A binder for the DUF2969 family protein from Bombilactobacillus faces a site of mixed chemistry. Strands, loops and a helix bring nonpolar side chains together with carboxylates, lysines and amides, so a partner must cover hydrocarbon while accommodating polar groups that are costly to remove from water.

The target sequence is: MKTKERKFNIDLLEKDSNSWQLVVNLKYQEQVIANIKQLDTKHFEVVLVDDVNATKNTVSSLEEAVNSALMTFNLHLH

The starting design is an antibody Fv: VH: QVQLQQSGAELMKPGASVKISCKATGYIFFYYKMEWVKQRPGHGLEWIGEILPLWNKTHYNEKFKGKATFTADKSSNTAYMQLSSLTSEDSAVYYCARGDGIDFNVIIYWGQGTSVTVSS VL: DIKMTQSPSSMYASLGERVTITCKASQDIYDELNWFQQKPGKSPKTLIYRADLLYDGVPSRFSGSGSGQDYSLTISSLEYEDMGIYYCLQSFSTPSTFGSGTKLEIK

Here is the predicted structure of the unmutated complex.
Amino acid sequence: MKTKERKFNIDLLEKDSNSWQLVVNLKYQEQVIANIKQLDTKHFEVVLVDDVNATKNTVSSLEEAVNSALMTFNLHLH
Amino acid sequence: QVQLQQSGAELMKPGASVKISCKATGYIFFYYKMEWVKQRPGHGLEWIGEILPLWNKTHYNEKFKGKATFTADKSSNTAYMQLSSLTSEDSAVYYCARGDGIDFNVIIYWGQGTSVTVSS
Amino acid sequence: DIKMTQSPSSMYASLGERVTITCKASQDIYDELNWFQQKPGKSPKTLIYRADLLYDGVPSRFSGSGSGQDYSLTISSLEYEDMGIYYCLQSFSTPSTFGSGTKLEIK
Repeated sequence: MKTKERKFNIDLLEKDSNSWQLVVNLKYQEQVIANIKQLDTKHFEVVLVDDVNATKNTVSSLEEAVNSALMTFNLHLH
Repeated sequence: QVQLQQSGAELMKPGASVKISCKATGYIFFYYKMEWVKQRPGHGLEWIGEILPLWNKTHYNEKFKGKATFTADKSSNTAYMQLSSLTSEDSAVYYCARGDGIDFNVIIYWGQGTSVTVSS
Repeated sequence: DIKMTQSPSSMYASLGERVTITCKASQDIYDELNWFQQKPGKSPKTLIYRADLLYDGVPSRFSGSGSGQDYSLTISSLEYEDMGIYYCLQSFSTPSTFGSGTKLEIK
């Protein structure tokens, strides 16, 4: 009962100075789970990938954006 | 580009406390675990524990509970390890090292090490 | 705690030889094994992560293999700069634990 599919890594990739991705990194494949874009100094837009509704959120910091995406992703795991 | 710059060597007296700093550059500090490792001559490497700055979440090797305390300052991108009640057993080189995310501890990047010497 | 049994503790090899160092875990660690090289007076340097993934900038003569409890680091053709101490680390279970190290010397 030892499956590698239960062990995964979630990376925060910087795409450029104003955009980031959260990526589930399985040893043999990657899947983007969220895109984050800084609109200005206090507005960060979070868009979850593979969400049928393409939910968008705007938060005030990169840390808040990452937390928002991780909390939503974690709820889908449990 | 990831760099972990540790504070300088420390010569300490028994019973004192020391705080080692690890300044991170080249990555998003709050997202990645910071690992702490002890190396004594002839004793190899020992994992002390880790801190995830995003949630201020710590895990300690049971051997080092009460000895080591981790903190992180997200505004300065600096992790700290305090060692208390120093004895000669604490004389070692201490490394900070960056993990690869919030769920796994793949150590990839190492600091240059901080030598702590506890004199008699 | 997961015990990592690393062998040999030291070895001599000639330039150009194939060198193999092994680590055995006391339980399955699901490929969560790293290999490091440490030269005297320097911090460890990552060679391999997740059993067989070569870290960027590490020469291709280094490779990792294994699964379950048994893992190996191979240097296909030993070069002078490869002299040093090699460590494995399991990162599957807390506390993470290191192998005792292998000192590689060139004769």

All structures and shifts in binding described here come from computation, not experiment. Binder residues are marked HC for the heavy chain or LC for the light chain, and numbering runs sequentially along each chain rather than by an antibody scheme. Each round applies one or more swaps to the working design, the best found so far, and is compared against it.

## Round 1: HC 28 and 100

HC I28→T/D100→Y leaves predicted binding about the same, so the starting design stays. In CDR-H1, isoleucine rests against target L12 and L62, whereas the smaller threonine reaches only L12. In CDR-H3, tyrosine trades the aspartate's hydrogen bonds to target N9 for packing against that residue. HC Y32 meanwhile gains a hydrogen bond to target D11, so losses and gains may offset each other.

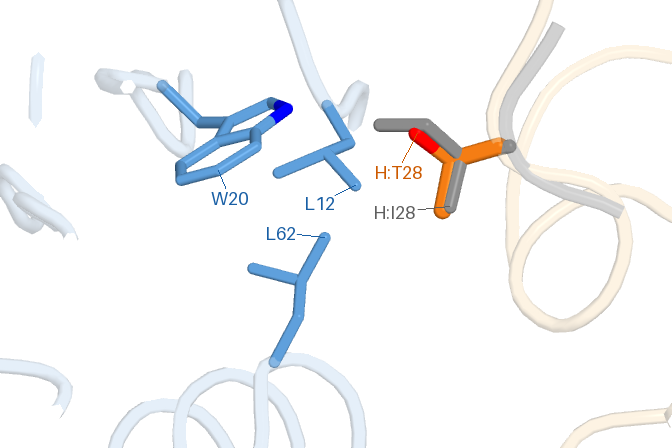
HC I28→T is shown with target L12, W20 and L62, with the old side chain in gray, the new one in orange and target residues in blue. Here and below, any dashes link polar atoms that lie close in one sampled model; the text follows the consensus of the predictions, so the two can differ.

## Round 2: HC 31

With HC Y31→F, predicted binding is stronger, and the swap enters the working design. Either ring at this CDR-H1 position lies against target I10, D11, L12, L22 and V66. Removing the hydroxyl costs a hydrogen bond to the target I10 backbone, while HC Y32 gains one to target D11. In such nonpolar surroundings, the hydroxyl's bond may not repay the cost of stripping away its water.

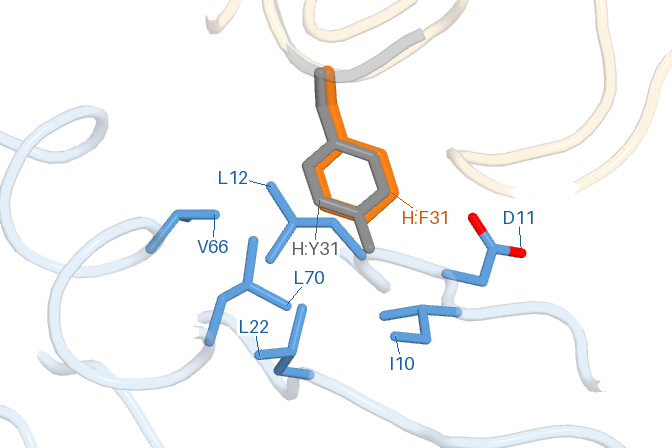
HC Y31→F is shown among target I10, D11, L12, L22, V66 and L70.

## Round 3: HC 30

HC F30→D is computed to be highly unfavorable and is discarded. This CDR-H1 phenylalanine covers L62, E63 and V66 on the target helix, and with aspartate the binder cannot be placed reliably. A plausible reading is that a short carboxylate leaves the nonpolar patch uncovered and brings a like charge toward target E63.

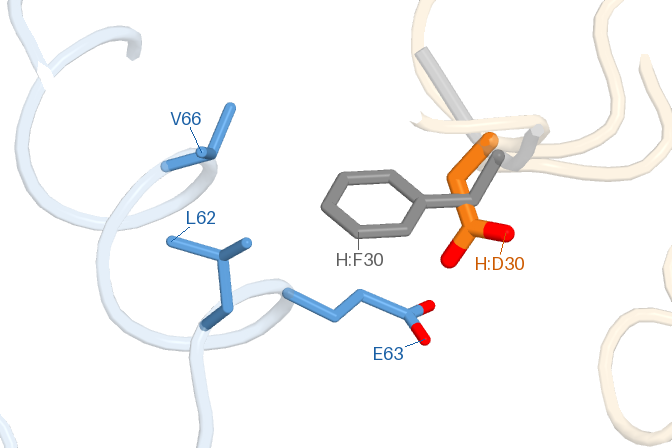
The HC F30→D variant is laid onto the earlier design's pose beside target L62, E63 and V66.

## Round 4: HC 104 and LC 52

The pair HC F104→A/LC D52→S is about level by the score and is not kept. The CDR-H3 phenylalanine spans target K7, F8 and N9, but alanine touches only N9, and the CDR-L2 serine gives up a salt bridge to target K27. Elsewhere, HC D100 loses a hydrogen bond to target N9, and HC I102 leaves target L70 while gaining a main-chain hydrogen bond with target I10. Either the lost contacts matter little or the new bond compensates.

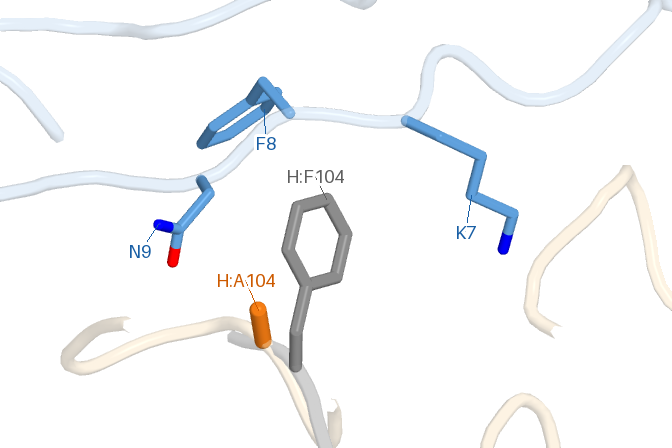
HC F104→A is shown alongside target K7, F8 and N9.

## Round 5: HC 31 and 100

HC F31→V/D100→Q is predicted to impair binding, and the working design stands. Valine keeps contact with target I10 and L12 but falls short of D11, L22 and V66. Glutamine removes a negative charge near target D11, yet forfeits the hydrogen bonds to target N9 and finds no lasting partner. The binder also shifts on the target, and either swap could be responsible for the decline.

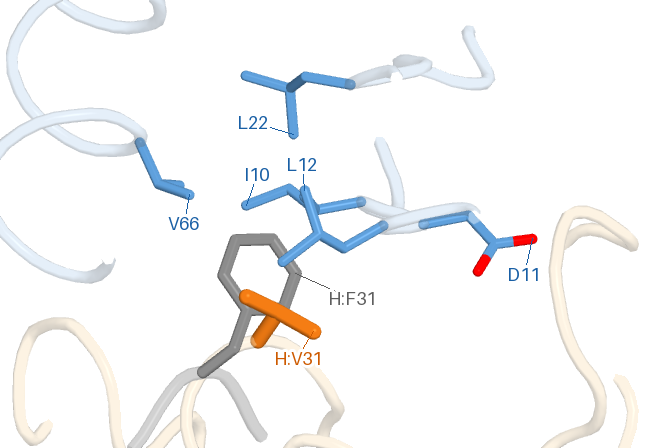
HC F31→V is shown with target I10, D11, L12, L22 and V66.

## Round 6: HC 104

Predicted binding is essentially unchanged by HC F104→R, which is not adopted. The ring's packing along target K7, F8 and N9 disappears, and arginine forms no persistent contact in its place. Because this swap is made alone, it suggests that the ring contributes little despite its place at the interface.

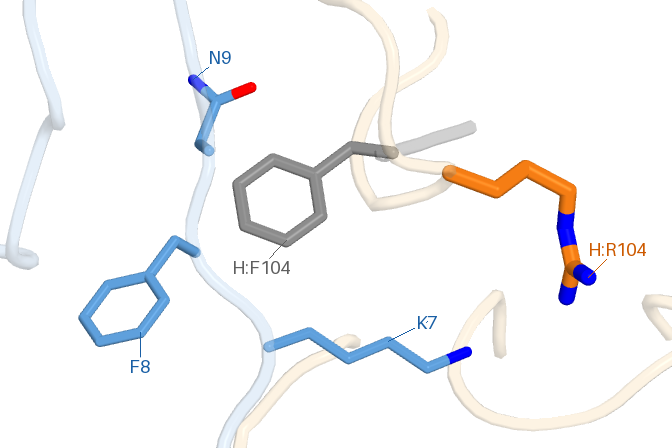
HC F104→R is drawn next to target K7, F8 and N9.

## Round 7: HC 30

HC F30→I is far inferior by the score, so phenylalanine remains. Where the ring lies across target L62, E63 and V66, the isoleucine variant yields no dependable arrangement of the complex. Isoleucine is nonpolar and uncharged, so charge alone cannot account for the losses at this position. The ring's size and flat shape probably matter.

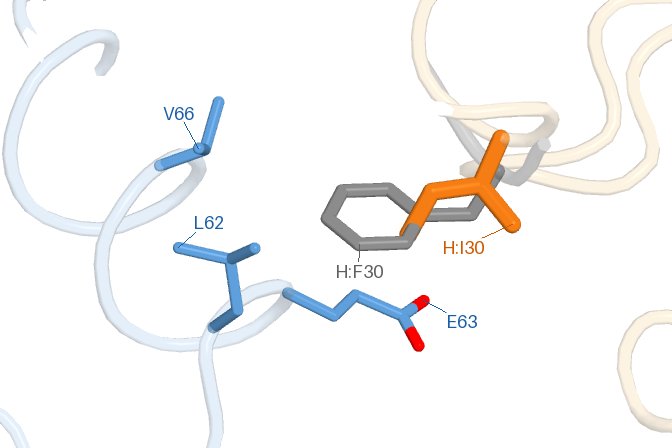
HC F30→I is shown with target L62, E63 and V66.

## Round 8: HC 31 and 104

After HC F31→Y/F104→L, predicted binding is weaker, and neither swap is retained. Tyrosine restores its hydrogen bond to the target I10 backbone, and leucine preserves the packing on target K7, F8 and N9. HC D100, however, loses its backbone hydrogen bond to target N9. Since round 2 compares the two rings in isolation, the returning hydroxyl is the likelier cause, although the leucine may contribute.

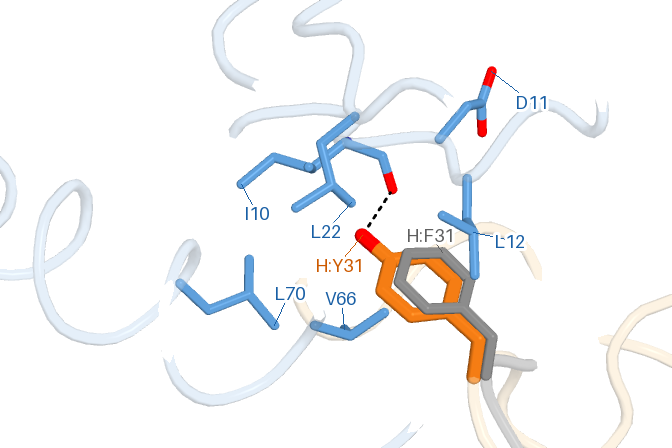
HC F31→Y is shown among target I10, D11, L12, L22, V66 and L70.

## Round 9: LC 30

LC Y30→F is computed to be roughly neutral, and tyrosine stays. This CDR-L1 ring leans on target K4, and without its hydroxyl it also touches target E5. The chemical change matches that of round 2, but these neighbors are charged and probably remain hydrated, so there may be little to gain by shedding a polar group.

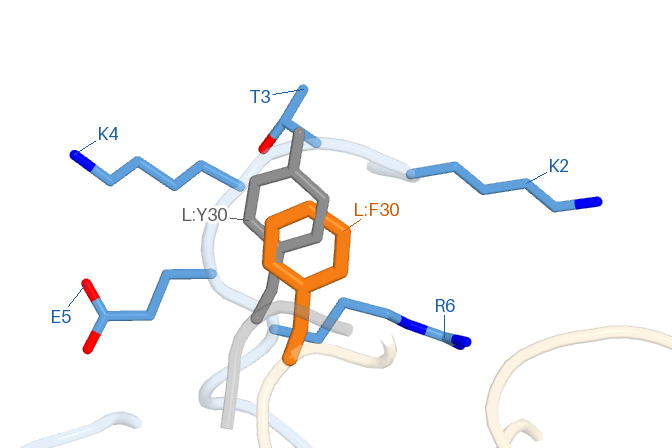
LC Y30→F is drawn beside target K2, T3, K4, E5 and R6.

## Round 10: HC 103

HC D103→E is predicted to improve binding and is carried forward. The CDR-H3 aspartate only grazes target F8, N9 and I10, whereas glutamate settles against N9 and makes a backbone hydrogen bond to it. HC I102 gains a main-chain hydrogen bond with target I10, and HC D100 no longer sits near the like charge of target D11. Since the swap conserves charge, the extra methylene may let the loop lie more comfortably along the target strand.

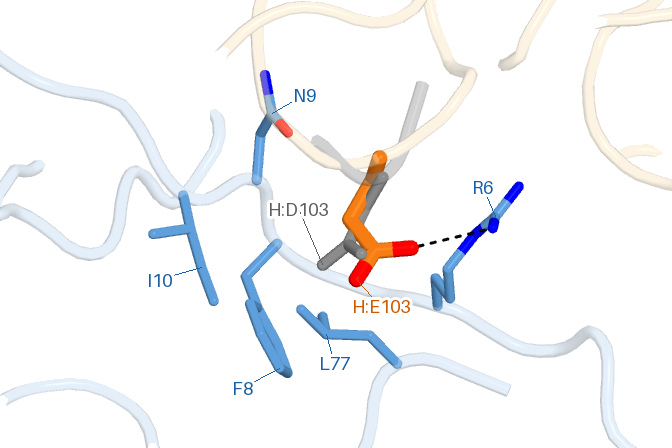
HC D103→E is shown with target R6, F8, N9, I10 and L77.

## Round 11: HC 105

HC N105→H makes no appreciable difference to predicted binding and is left out. Asparagine merely brushes target N9, and histidine holds no stable contact with the target. This part of CDR-H3 appears too peripheral for either side chain to contribute much.

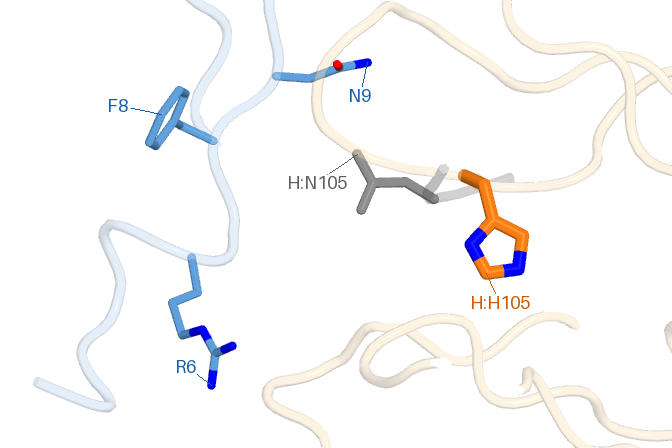
HC N105→H is drawn with target R6, F8 and N9.

## Round 12: HC 31 and 104

Predicted binding is much weaker with HC F31→L/F104→G, and the pair is rejected. The variant has no trustworthy bound structure. In the working design, HC F31 contacts target I10, D11, L12, L22 and V66, while HC F104 at this stage holds no lasting contact. Leucine may fill the ring's space poorly, or glycine may make CDR-H3 too flexible; the round cannot separate these effects.

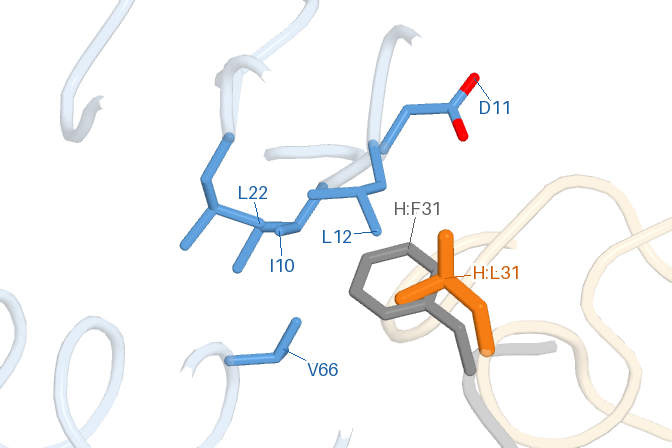
HC F31→L is shown with target I10, D11, L12, L22 and V66.

## Round 13: HC 101

HC G101→V is inferior by the score, and glycine is kept. Glycine lightly touches target N9 and I10, while valine presses against I10 and HC I102 gains contact with target F8. In exchange, HC D100 loses its hydrogen bonds to target N9, and HC I28 parts from target L62. The branched side chain seems to disturb the seating of CDR-H3 at a cost that its added packing does not cover.

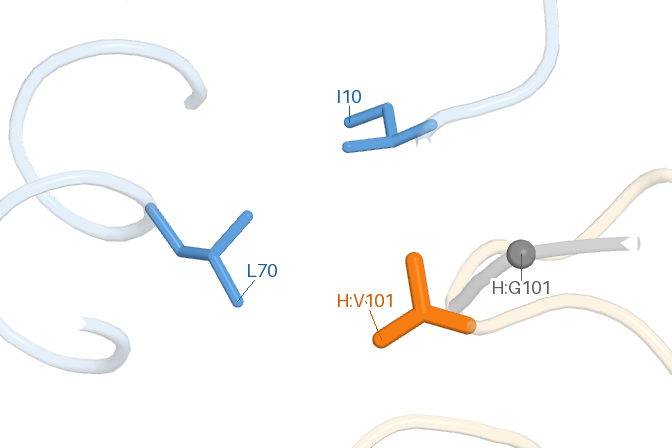
HC G101→V is shown with target I10 and L70, with the old binder laid onto the new pose.

## Round 14: HC 100 and LC 32

HC D100→N/LC E32→W is computed to be favorable, and both swaps join the working design. Asparagine keeps the aspartate's hydrogen bonds to target N9 without its charge. In CDR-L1, glutamate scarcely reaches target R6, whereas tryptophan packs against target K7, whose long hydrocarbon stem can suit an indole face. HC F104 also gains a main-chain hydrogen bond with target F8. Neither swap is tested alone, so the credit belongs to the pair.

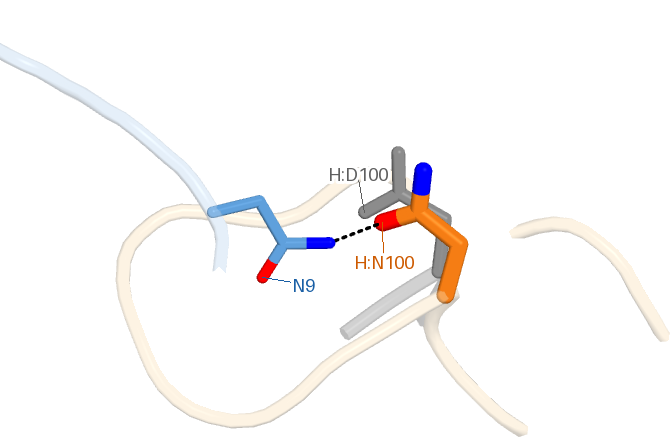
HC D100→N is drawn beside target N9.

## Round 15: HC 30

HC F30→L is predicted to impair binding severely and is dropped. Without the ring over target L62, E63 and V66, the binder's position again becomes uncertain. Leucine branches differently from isoleucine yet fares similarly, which supports the inference that this helical patch needs a broad aromatic face.

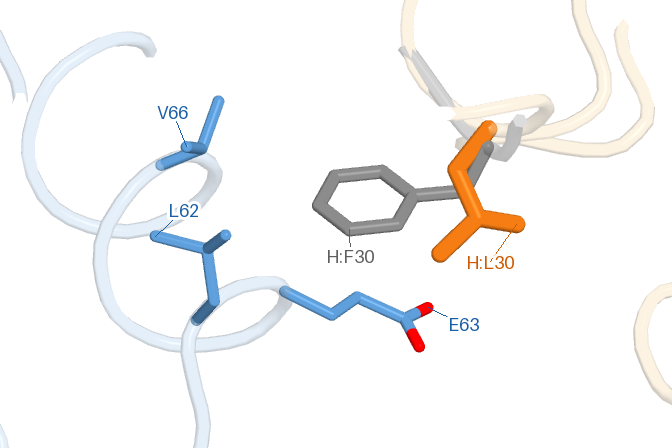
HC F30→L is shown with target L62, E63 and V66.

## Round 16: HC 104

By the score, HC F104→I is about equal to the working design, which is left unchanged. Isoleucine keeps the packing on target K7 and the main-chain hydrogen bond with target F8. It adds packing on that same phenylalanine, and HC I28 picks up target E14, without evident benefit. A bond between backbones needs no particular side chain, which may help explain the tolerance here.

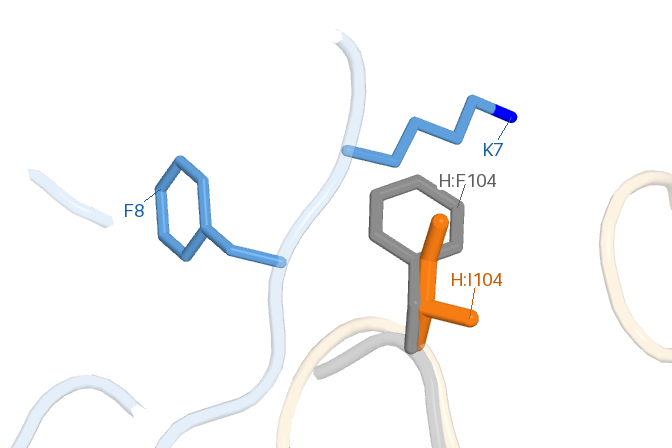
HC F104→I is drawn next to target K7 and F8.

## What the predictions favor

The best design overall carries HC Y31→F/D100→N/D103→E and LC E32→W. It is far superior to the starting design by the score, and its interface is modelled with confidence.

Its sequence is: VH: QVQLQQSGAELMKPGASVKISCKATGYIFFFYKMEWVKQRPGHGLEWIGEILPLWNKTHYNEKFKGKATFTADKSSNTAYMQLSSLTSEDSAVYYCARGNGIEFNVIIYWGQGTSVTVSS VL: DIKMTQSPSSMYASLGERVTITCKASQDIYDWLNWFQQKPGKSPKTLIYRADLLYDGVPSRFSGSGSGQDYSLTISSLEYEDMGIYYCLQSFSTPSTFGSGTKLEIK

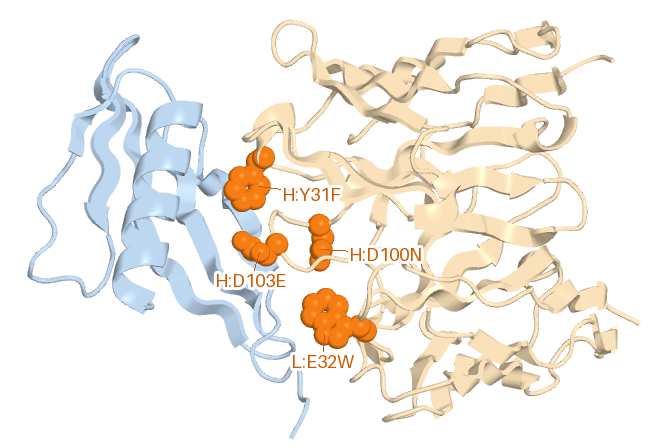
The whole final complex is shown with the target in pale blue, the binder in pale orange and the side chains that differ from the start as orange spheres.

The predictions favor adjacent phenylalanines in CDR-H1, with HC F30 over target L62, E63 and V66 and HC F31 against the largely nonpolar surface of target I10, L12, L22 and V66. They also favor a CDR-H3 that hydrogen bonds along target F8, N9 and I10, with glycine at HC 101 and glutamate at HC 103. A short amide at HC 100 and a tryptophan at LC 32, against target K7, are favored as a pair.

Around this core, HC Y32 hydrogen bonds to target D11 and L12, and HC W55 to target N67. Salt bridges join HC K74 to target E63, and LC D31 and D52 to target K27. None of these binder residues is swapped alone, so their individual worth remains unknown.

The predictions argue most strongly against an aliphatic or acidic replacement at HC 30. They also disfavor a ring hydroxyl at HC 31 and branched bulk at HC 101, while smaller side chains at HC 31 are suspect on the evidence of paired swaps only. HC 104 accepts varied side chains, and the swaps tried at HC 105 and LC 30 change little, so these positions are the likeliest to allow variation while the CDR-H1 rings and the CDR-H3 hydrogen bonds are preserved.